User: A leucine on one strand of this glyoxalase, from an unclassified Streptomyces, lies at the centre of the site where a 72-residue minibinder sits. What surrounds it?

The target, possibly one domain of the enzyme, is: MFVTLDDIRLTAPAGCGATLRTFYAELLGMREVTGPPVLAVRGGCWLTGEHGSAQLHLGIETPGPGTRTHPALRVRDIDALADRLRSHRAPVVWDDKHPGERRFYSLDPAGNRLEFLTPTD

The starting binder is: GEMIAMRSPEEAIRALDEFGAERVEAYAFGIMLVMEAVRGSDSITLVITYPSPEEAEAAAREMQRYLRRRAQ

Modelled complex:
Amino acid sequence: MFVTLDDIRLTAPAGCGATLRTFYAELLGMREVTGPPVLAVRGGCWLTGEHGSAQLHLGIETPGPGTRTHPALRVRDIDALADRLRSHRAPVVWDDKHPGERRFYSLDPAGNRLEFLTPTD
Amino acid sequence: GEMIAMRSPEEAIRALDEFGAERVEAYAFGIMLVMEAVRGSDSITLVITYPSPEEAEAAAREMQRYLRRRAQ
């Protein structure tokens, strides 16, 4: 039996679309891609990272119940990303409780929790 | 550091008081009011979510005015 991750869905209220595209495409450096044809008529935005093996789907809908589930994104230069996010007022909260990794939490402009990490030497 | 969701500006002010905040910066980010508070080397981040970016911006301006008056 073999299972692979297809994508992770994040949600936002109506009206956040352009701000979210700017955050993910320009600040995080993700690339917007065309979603599946059958789903394209429903709107939303599909984003992929450097390797293209997994995708984030930003859908317009009422946010669900509070959740601690969130994407964890690997970053090559975590200090540069943190500085970049703070310069655009995204919150950056470092978590030093994990030996062997450096990581911090942030939020996208719609309030979705994000985790960024890199292995330490 | 810690990031904590708040339900209202009043709850956030009580949390800032309990934390003993020496410096607080408040600003809008997307649909959220973000408050970053520092006490010495300790910090917390408080977040309130609003229905729209315009409401978050208005809440941030009101909180900034409050924090300025309180510092006088």

Model: That leucine is the target's Leu107, flanked by loops carrying Pro91 and Pro109. The binder meets it with Met3, Phe29, Met32 and Val47, while its Ile31 lies against the target's Pro13 and Ala110. All structures and outcomes here are model predictions, so experiments might show different binding effects.

User: What happens with Met3→Arg and Glu36→Leu in the binder?

Model: The pair is predicted to be harmful. Met3, on the binder's first strand, rests against the target's Val93, Tyr105, Ser106 and Leu107. Arginine keeps only Tyr105 and Leu107 and brings its positive charge near the target's Arg113, so repulsion is a plausible cost. Leu36 also loses the glutamate's faint touch on the target's Pro91. The start remains the best design so far.

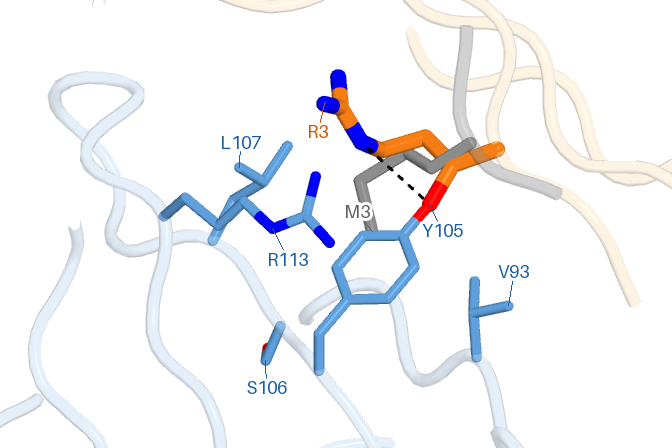
Met3→Arg near the target's Val93, Tyr105, Leu107 and Arg113, with the old side chain gray, the new one orange and target residues blue. These views use one predicted model apiece and draw its polar contacts as dashes; the discussion ignores those that don't recur across predictions.

User: How about Phe29→Leu with Ile31→Arg?

Model: This design is far less likely to bind, by the model. Phe29, on the binder's second strand, nestles among the target's Phe23, Arg89 to Pro91, and Leu107 to Pro109. Ile31, in the following loop, shares a backbone hydrogen bond with the target's Pro109. The variant cannot be placed reliably; losing the ring or putting charge on a nonpolar patch could each be responsible.

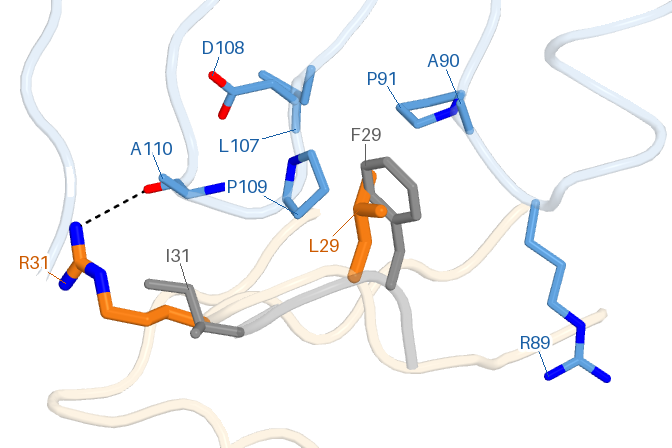
Phe29→Leu and Ile31→Arg by the target's Pro91, Leu107, Pro109 and Ala110.

User: And Gly1→Met with Met32→Arg?

Model: It underperforms badly in silico. The binder's Gly1 only grazes the target's Val93 and Trp94, whereas Met32, on the third strand, covers the target's Leu107, Pro109 and Gly111. No dependable binding arrangement emerges. A long, charged side chain may suit that surface poorly, though the two edits are not separated.

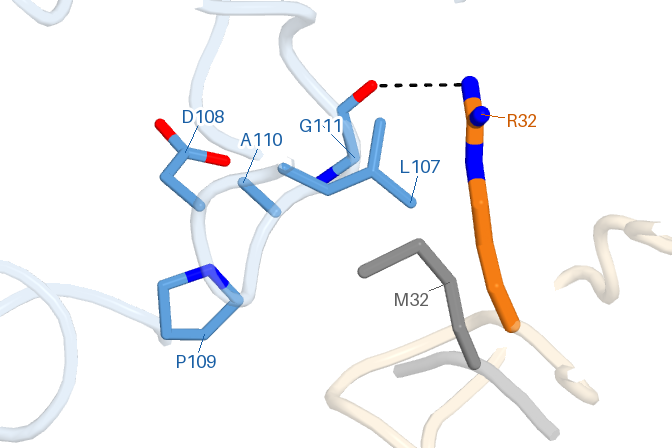
Met32→Arg beside the target's Leu107, Pro109 and Gly111.

User: What do Ile31→Val and Val34→His do?

Model: They come out far behind in the prediction. Valine offers less reach toward the target's Pro13 and Ala110, and histidine puts a larger, polar ring where the binder's Val34 brushes the target's Pro91. Either might matter, but the complex is too uncertain to tell.

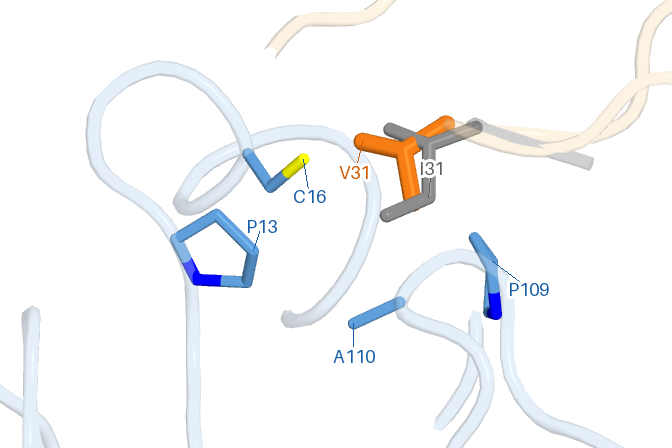
Ile31→Val near the target's Pro13, Cys16, Pro109 and Ala110.

User: Suppose the edits are Phe29→Val and Ile31→Leu?

Model: That design is inferior by the score, and its position on the target is uncertain. Both side chains stay hydrophobic, but valine is much smaller than the ring lying between the target's Pro91 and Pro109, and leucine branches differently from isoleucine. Shape seems to matter as well as greasiness.

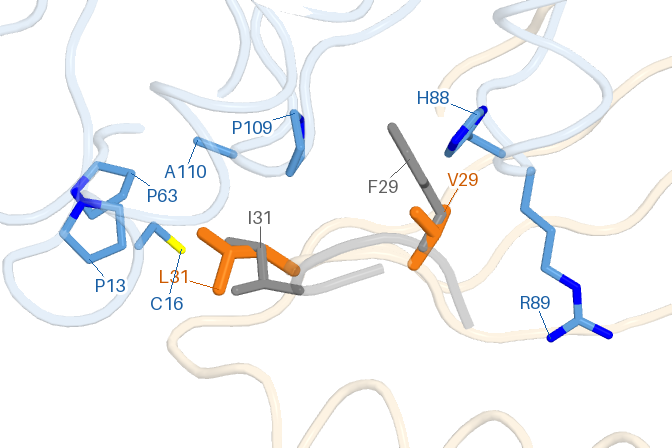
Phe29→Val and Ile31→Leu near the target's Pro13, Arg89, Pro109 and Ala110.

User: What about Met3→Ser with Phe29→Leu?

Model: These edits are predicted to be very harmful. Both shrink binder side chains that lie against the target's Leu107, and the model finds no convincing placement. Lost nonpolar coverage is a reasonable explanation, although neither edit is tested alone.

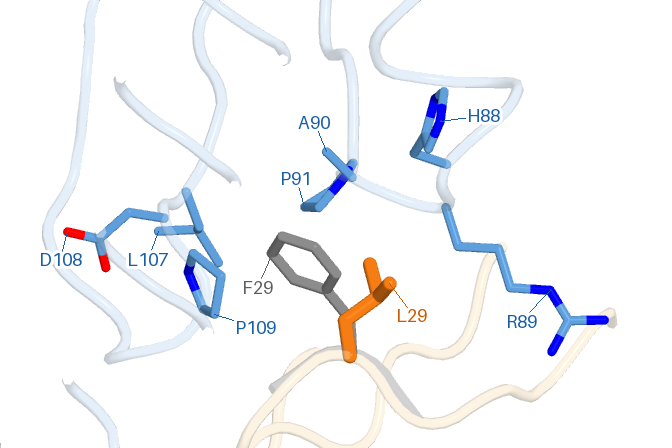
Phe29→Leu, laid onto the earlier design's pose, among the target's Arg89, Pro91, Leu107 and Pro109.

User: How do Glu2→Arg, Phe29→Trp and Thr45→Met fare?

Model: Together they are predicted to be harmless, with no real gain. Trp29 keeps the phenylalanine's neighbours and adds a hydrogen bond to the backbone of the target's Leu107. Met45, on the binder's fourth strand, presses more firmly than threonine on the target's Pro91 and Val93, while Arg2 skims Val93 as the glutamate does. The extra contacts bring no net benefit, so the start stays the best design so far.

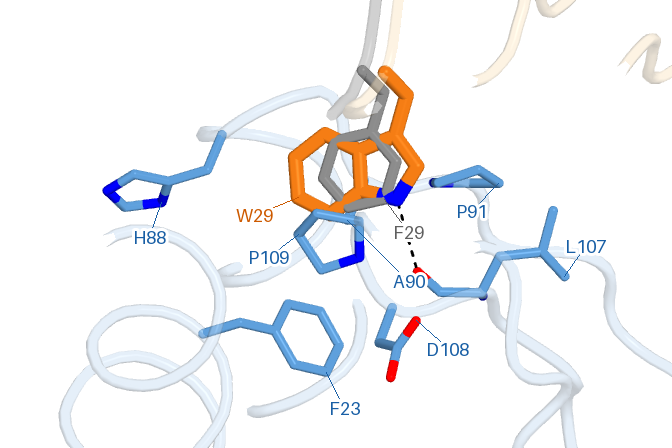
Phe29→Trp among the target's Phe23, Pro91, Leu107 and Pro109.

User: And Ala28→Glu, Ile31→Val and Met32→Lys?

Model: By the model, this design is much less likely to bind. The binder's Ala28 has no lasting contact with the target, but Ile31 and Met32 both sit by the target's Pro109. Shortening one and charging the other may undermine that region, though without a trustworthy structure this is only inference.

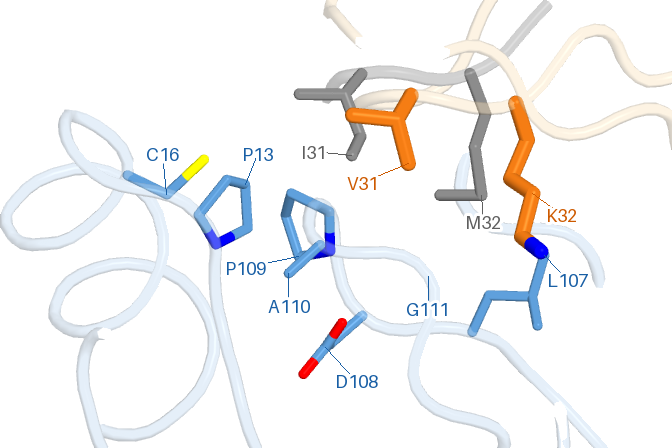
Ile31→Val and Met32→Lys near the target's Pro13, Leu107, Pro109 and Gly111.

User: What follows from Ala28→Ser with Phe29→Trp?

Model: The design comes out about level in the prediction. Like alanine, the binder's Ser28 makes no steady contact. Trp29 hydrogen-bonds to the backbone of the target's Leu107 and Asp108, while the binder's Met3 slips off the target's Tyr105. The pocket appears to accept a larger ring, but these edits are not carried forward.

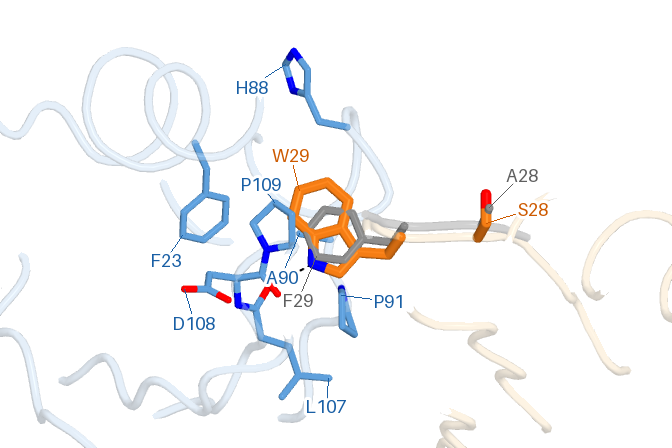
Ala28→Ser and Phe29→Trp, with the target's Phe23, Pro91, Leu107 and Asp108.

User: How about Ile31→Leu, Val34→Glu and Glu36→Asp?

Model: They are far inferior by the score, leaving no credible bound structure. Binder positions 34 and 36, on the third strand, lightly touch the target's Pro91, which offers no partner for a new negative charge. The reshaped side chain at 31 could also contribute.

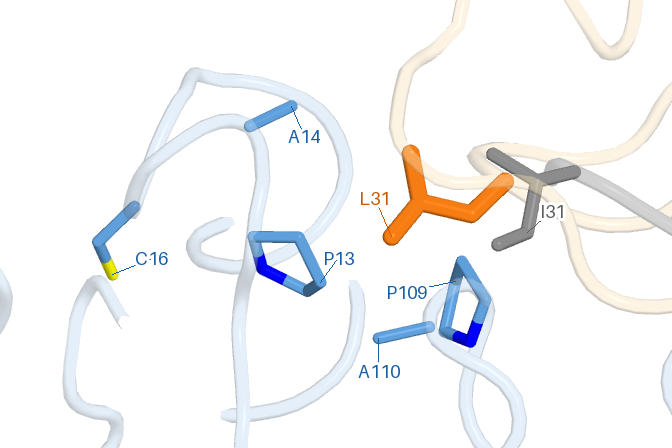
Ile31→Leu beside the target's Pro13, Cys16, Pro109 and Ala110.

User: What happens with Phe29→Tyr and Met32→Asn?

Model: This design outperforms the start in silico and becomes the best design so far. Tyr29 gives up the target's Phe23 but keeps the other ring contacts and hydrogen-bonds to the backbone of Leu107. Asn32 stays against Leu107 and trades methionine's other nonpolar contacts for hydrogen bonds to the backbone of the target's Asp108 and Pro109. Elsewhere, the binder's Met3 gains contact and a backbone hydrogen bond with the target's Arg113, and its Thr45 settles against the target's Val93. Neutral polar groups plausibly suit this stretch of exposed backbone, but neither edit earns the credit alone.

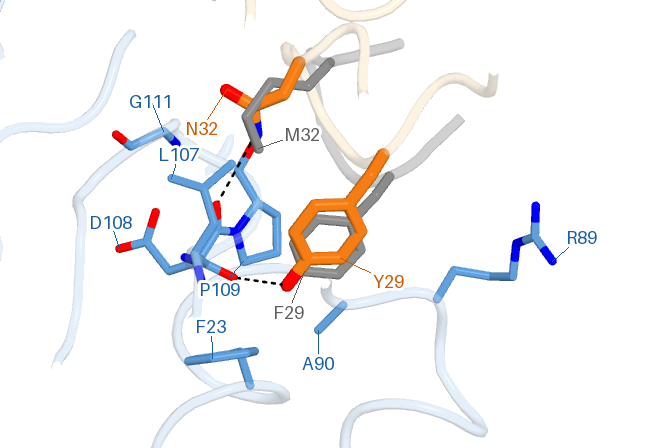
Phe29→Tyr and Met32→Asn by the target's Phe23, Leu107, Asp108 and Pro109.

User: And Ile31→Trp with Val47→Thr on that design?

Model: The pair is predicted to be helpful, and both edits join the best design so far. Trp31 retains the target's Pro13 and the backbone bond with Pro109, and exchanges Ala110 for Gly15, Cys16 and Thr19, at the start of a target helix. Thr47, on the binder's fourth strand, meets the target's Leu107 just as valine does, while the binder's Met3 stops leaning on the target's Arg113. The broad ring's reach is the likelier explanation, though it is not isolated.

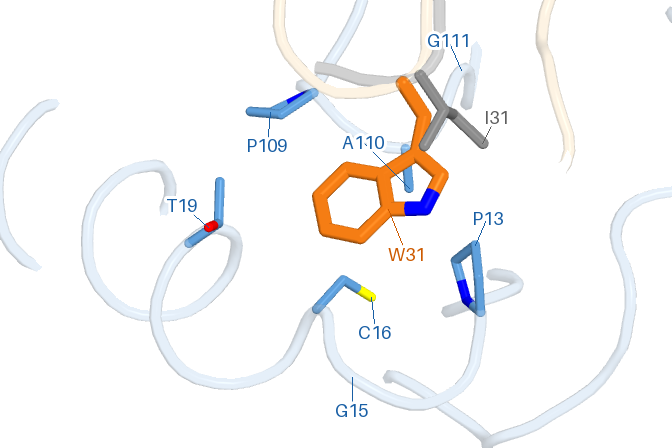
Ile31→Trp against the target's Pro13, Gly15, Cys16 and Thr19.

User: What do Ile4→Met, Ala5→Pro and Thr49→Val do?

Model: They come out ahead in the prediction, giving a new best design so far. On the binder's first strand, Pro5 lies against the target's Gly66, Thr67 and Arg68, where alanine only grazes Gly66, and Met4 newly brushes Arg68. Val49 adds light contact with the target's Pro63, Gly64 and Gly66. The binder's Glu2 now forms a salt bridge with Arg68, and its Met3 a backbone hydrogen bond. Together the edits seem to recruit this target loop into the interface.

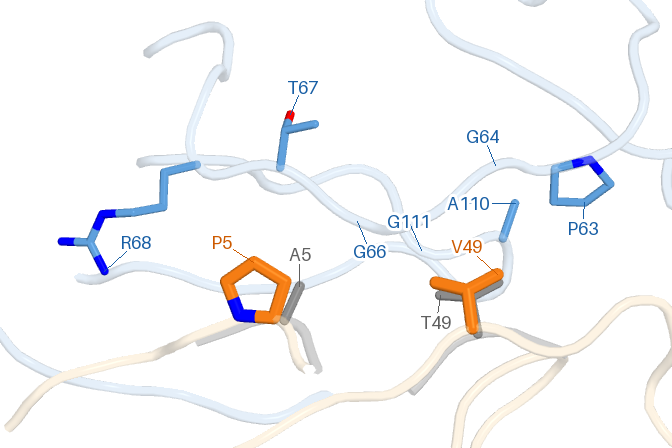
Ala5→Pro and Thr49→Val near the target's Pro63, Gly66, Thr67 and Arg68.

User: How about Ala59→Gly and Gln64→Lys?

Model: The design is about equally likely to bind, by the model. Both positions lie on the binder's second helix and make no regular contact with the target before or after, which fits the unchanged outcome. Neither edit is kept.

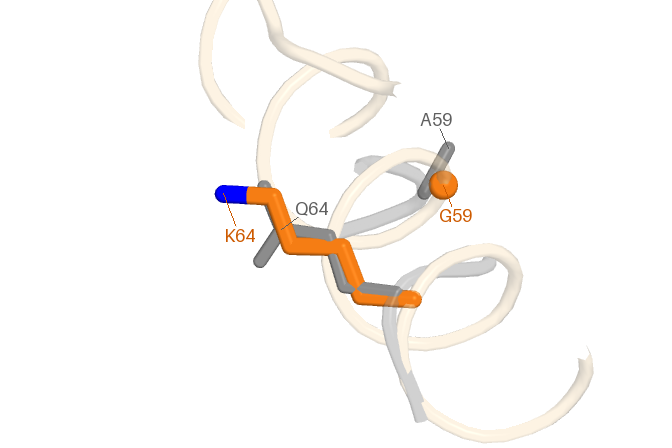
Ala59→Gly and Gln64→Lys, with no target residue close enough to draw.

User: And Ser43→Thr with Ala58→Arg?

Model: These are predicted to be harmless but bring no advantage. Position 43 is on the binder's fourth strand and 58 on its second helix, and neither engages the target with either side chain. The best design so far stands.

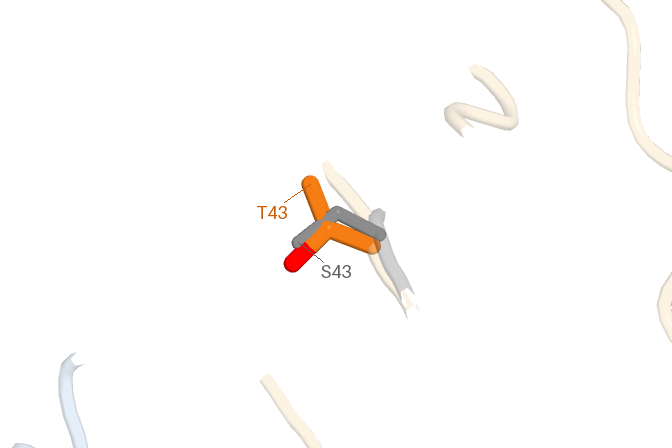
Ser43→Thr, with no target residue near enough to show.

User: What happens with Pro5→Leu and Tyr29→Arg?

Model: This design falls far behind in the prediction. It removes the binder's proline from the target's Gly66 to Arg68 loop and replaces the ring between the target's Pro91 and Pro109 with a flexible, charged chain. No reliable complex results, and either loss could explain that.

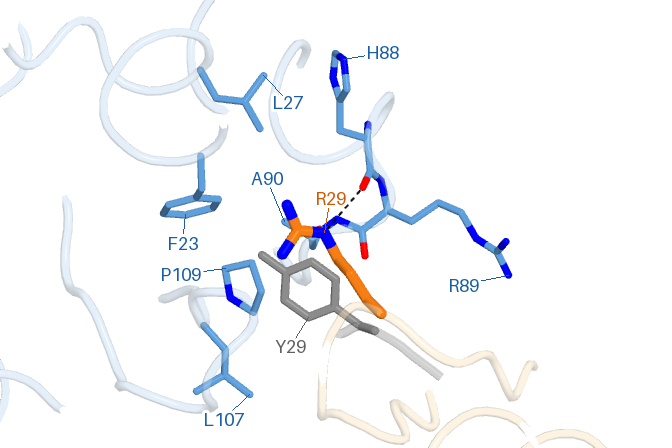
Tyr29→Arg among the target's Phe23, Arg89, Leu107 and Pro109.

User: What about Tyr29→Phe and Trp31→Ile?

Model: The design underperforms heavily in silico. Phe29 regains the target's Phe23 but loses both contact and hydrogen bond with Leu107. Ile31 keeps the Pro109 backbone bond and touches the target's Pro63 and Ala110, but leaves Pro13, Cys16 and Thr19. Hydrogen bonds also vanish from the binder's Met3, Tyr27 and Asn32 to the target's Arg68, Arg89 and Pro109, respectively. Tyr29 and Trp31, taken together, appear to steady the wider interface.

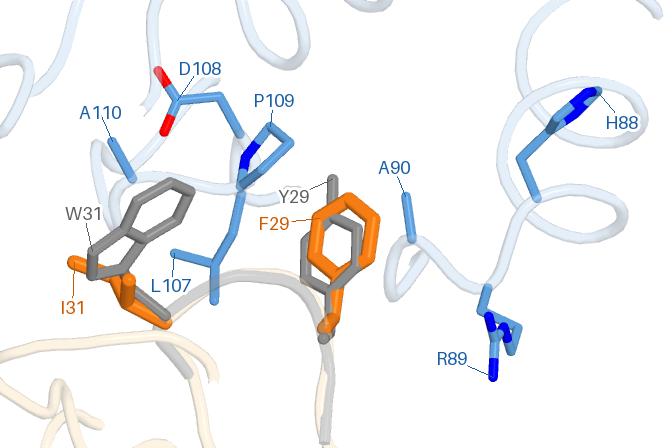
Tyr29→Phe and Trp31→Ile near the target's Arg89, Leu107, Pro109 and Ala110.

User: Which design is best overall, and what does this target want?

Model: The best carries Ile4→Met, Ala5→Pro, Phe29→Tyr, Ile31→Trp, Met32→Asn, Val47→Thr and Thr49→Val. It is far superior to the start by the score, with a confidently predicted interface.

Its sequence is: GEMMPMRSPEEAIRALDEFGAERVEAYAYGWNLVMEAVRGSDSITLTIVYPSPEEAEAAAREMQRYLRRRAQ

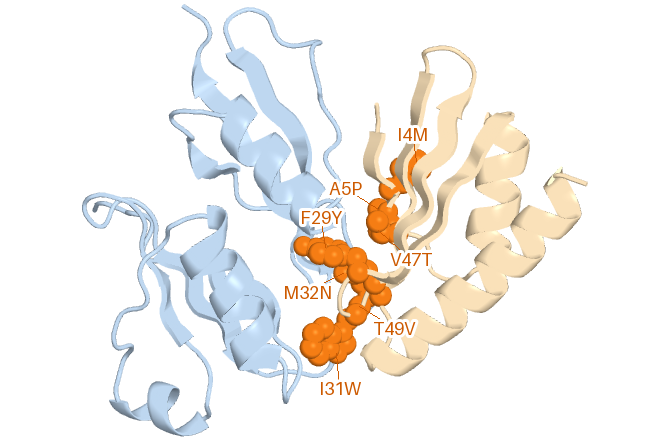
The whole final complex, with the target pale blue, the binder pale orange and side chains that differ from the start as orange spheres.

The predictions favor a core at binder positions 29, 31 and 32. Position 29 suits an aromatic ring between the target's Pro91 and Pro109, with tyrosine also bonding to Leu107's backbone. At 31 they favor tryptophan reaching the target's Pro13, Cys16 and Thr19, and at 32, alongside Tyr29, a neutral asparagine bonding to the backbone of the target's Asp108 and Pro109.

Around that core, the favored binder has Met3 on the target's Val93 and Tyr105, Pro5 and Glu2 engaging the target's Arg68, Tyr27 on its Arg89, and Thr47 on its Leu107. The tested edits on the binder's second helix make little difference.

Because the edits come in groups, the warnings are inferences. The predictions argue against non-aromatic residues at binder position 29, valine, leucine or arginine at 31, positive charge at 3 or 32, serine at 3, and histidine or glutamate at 34.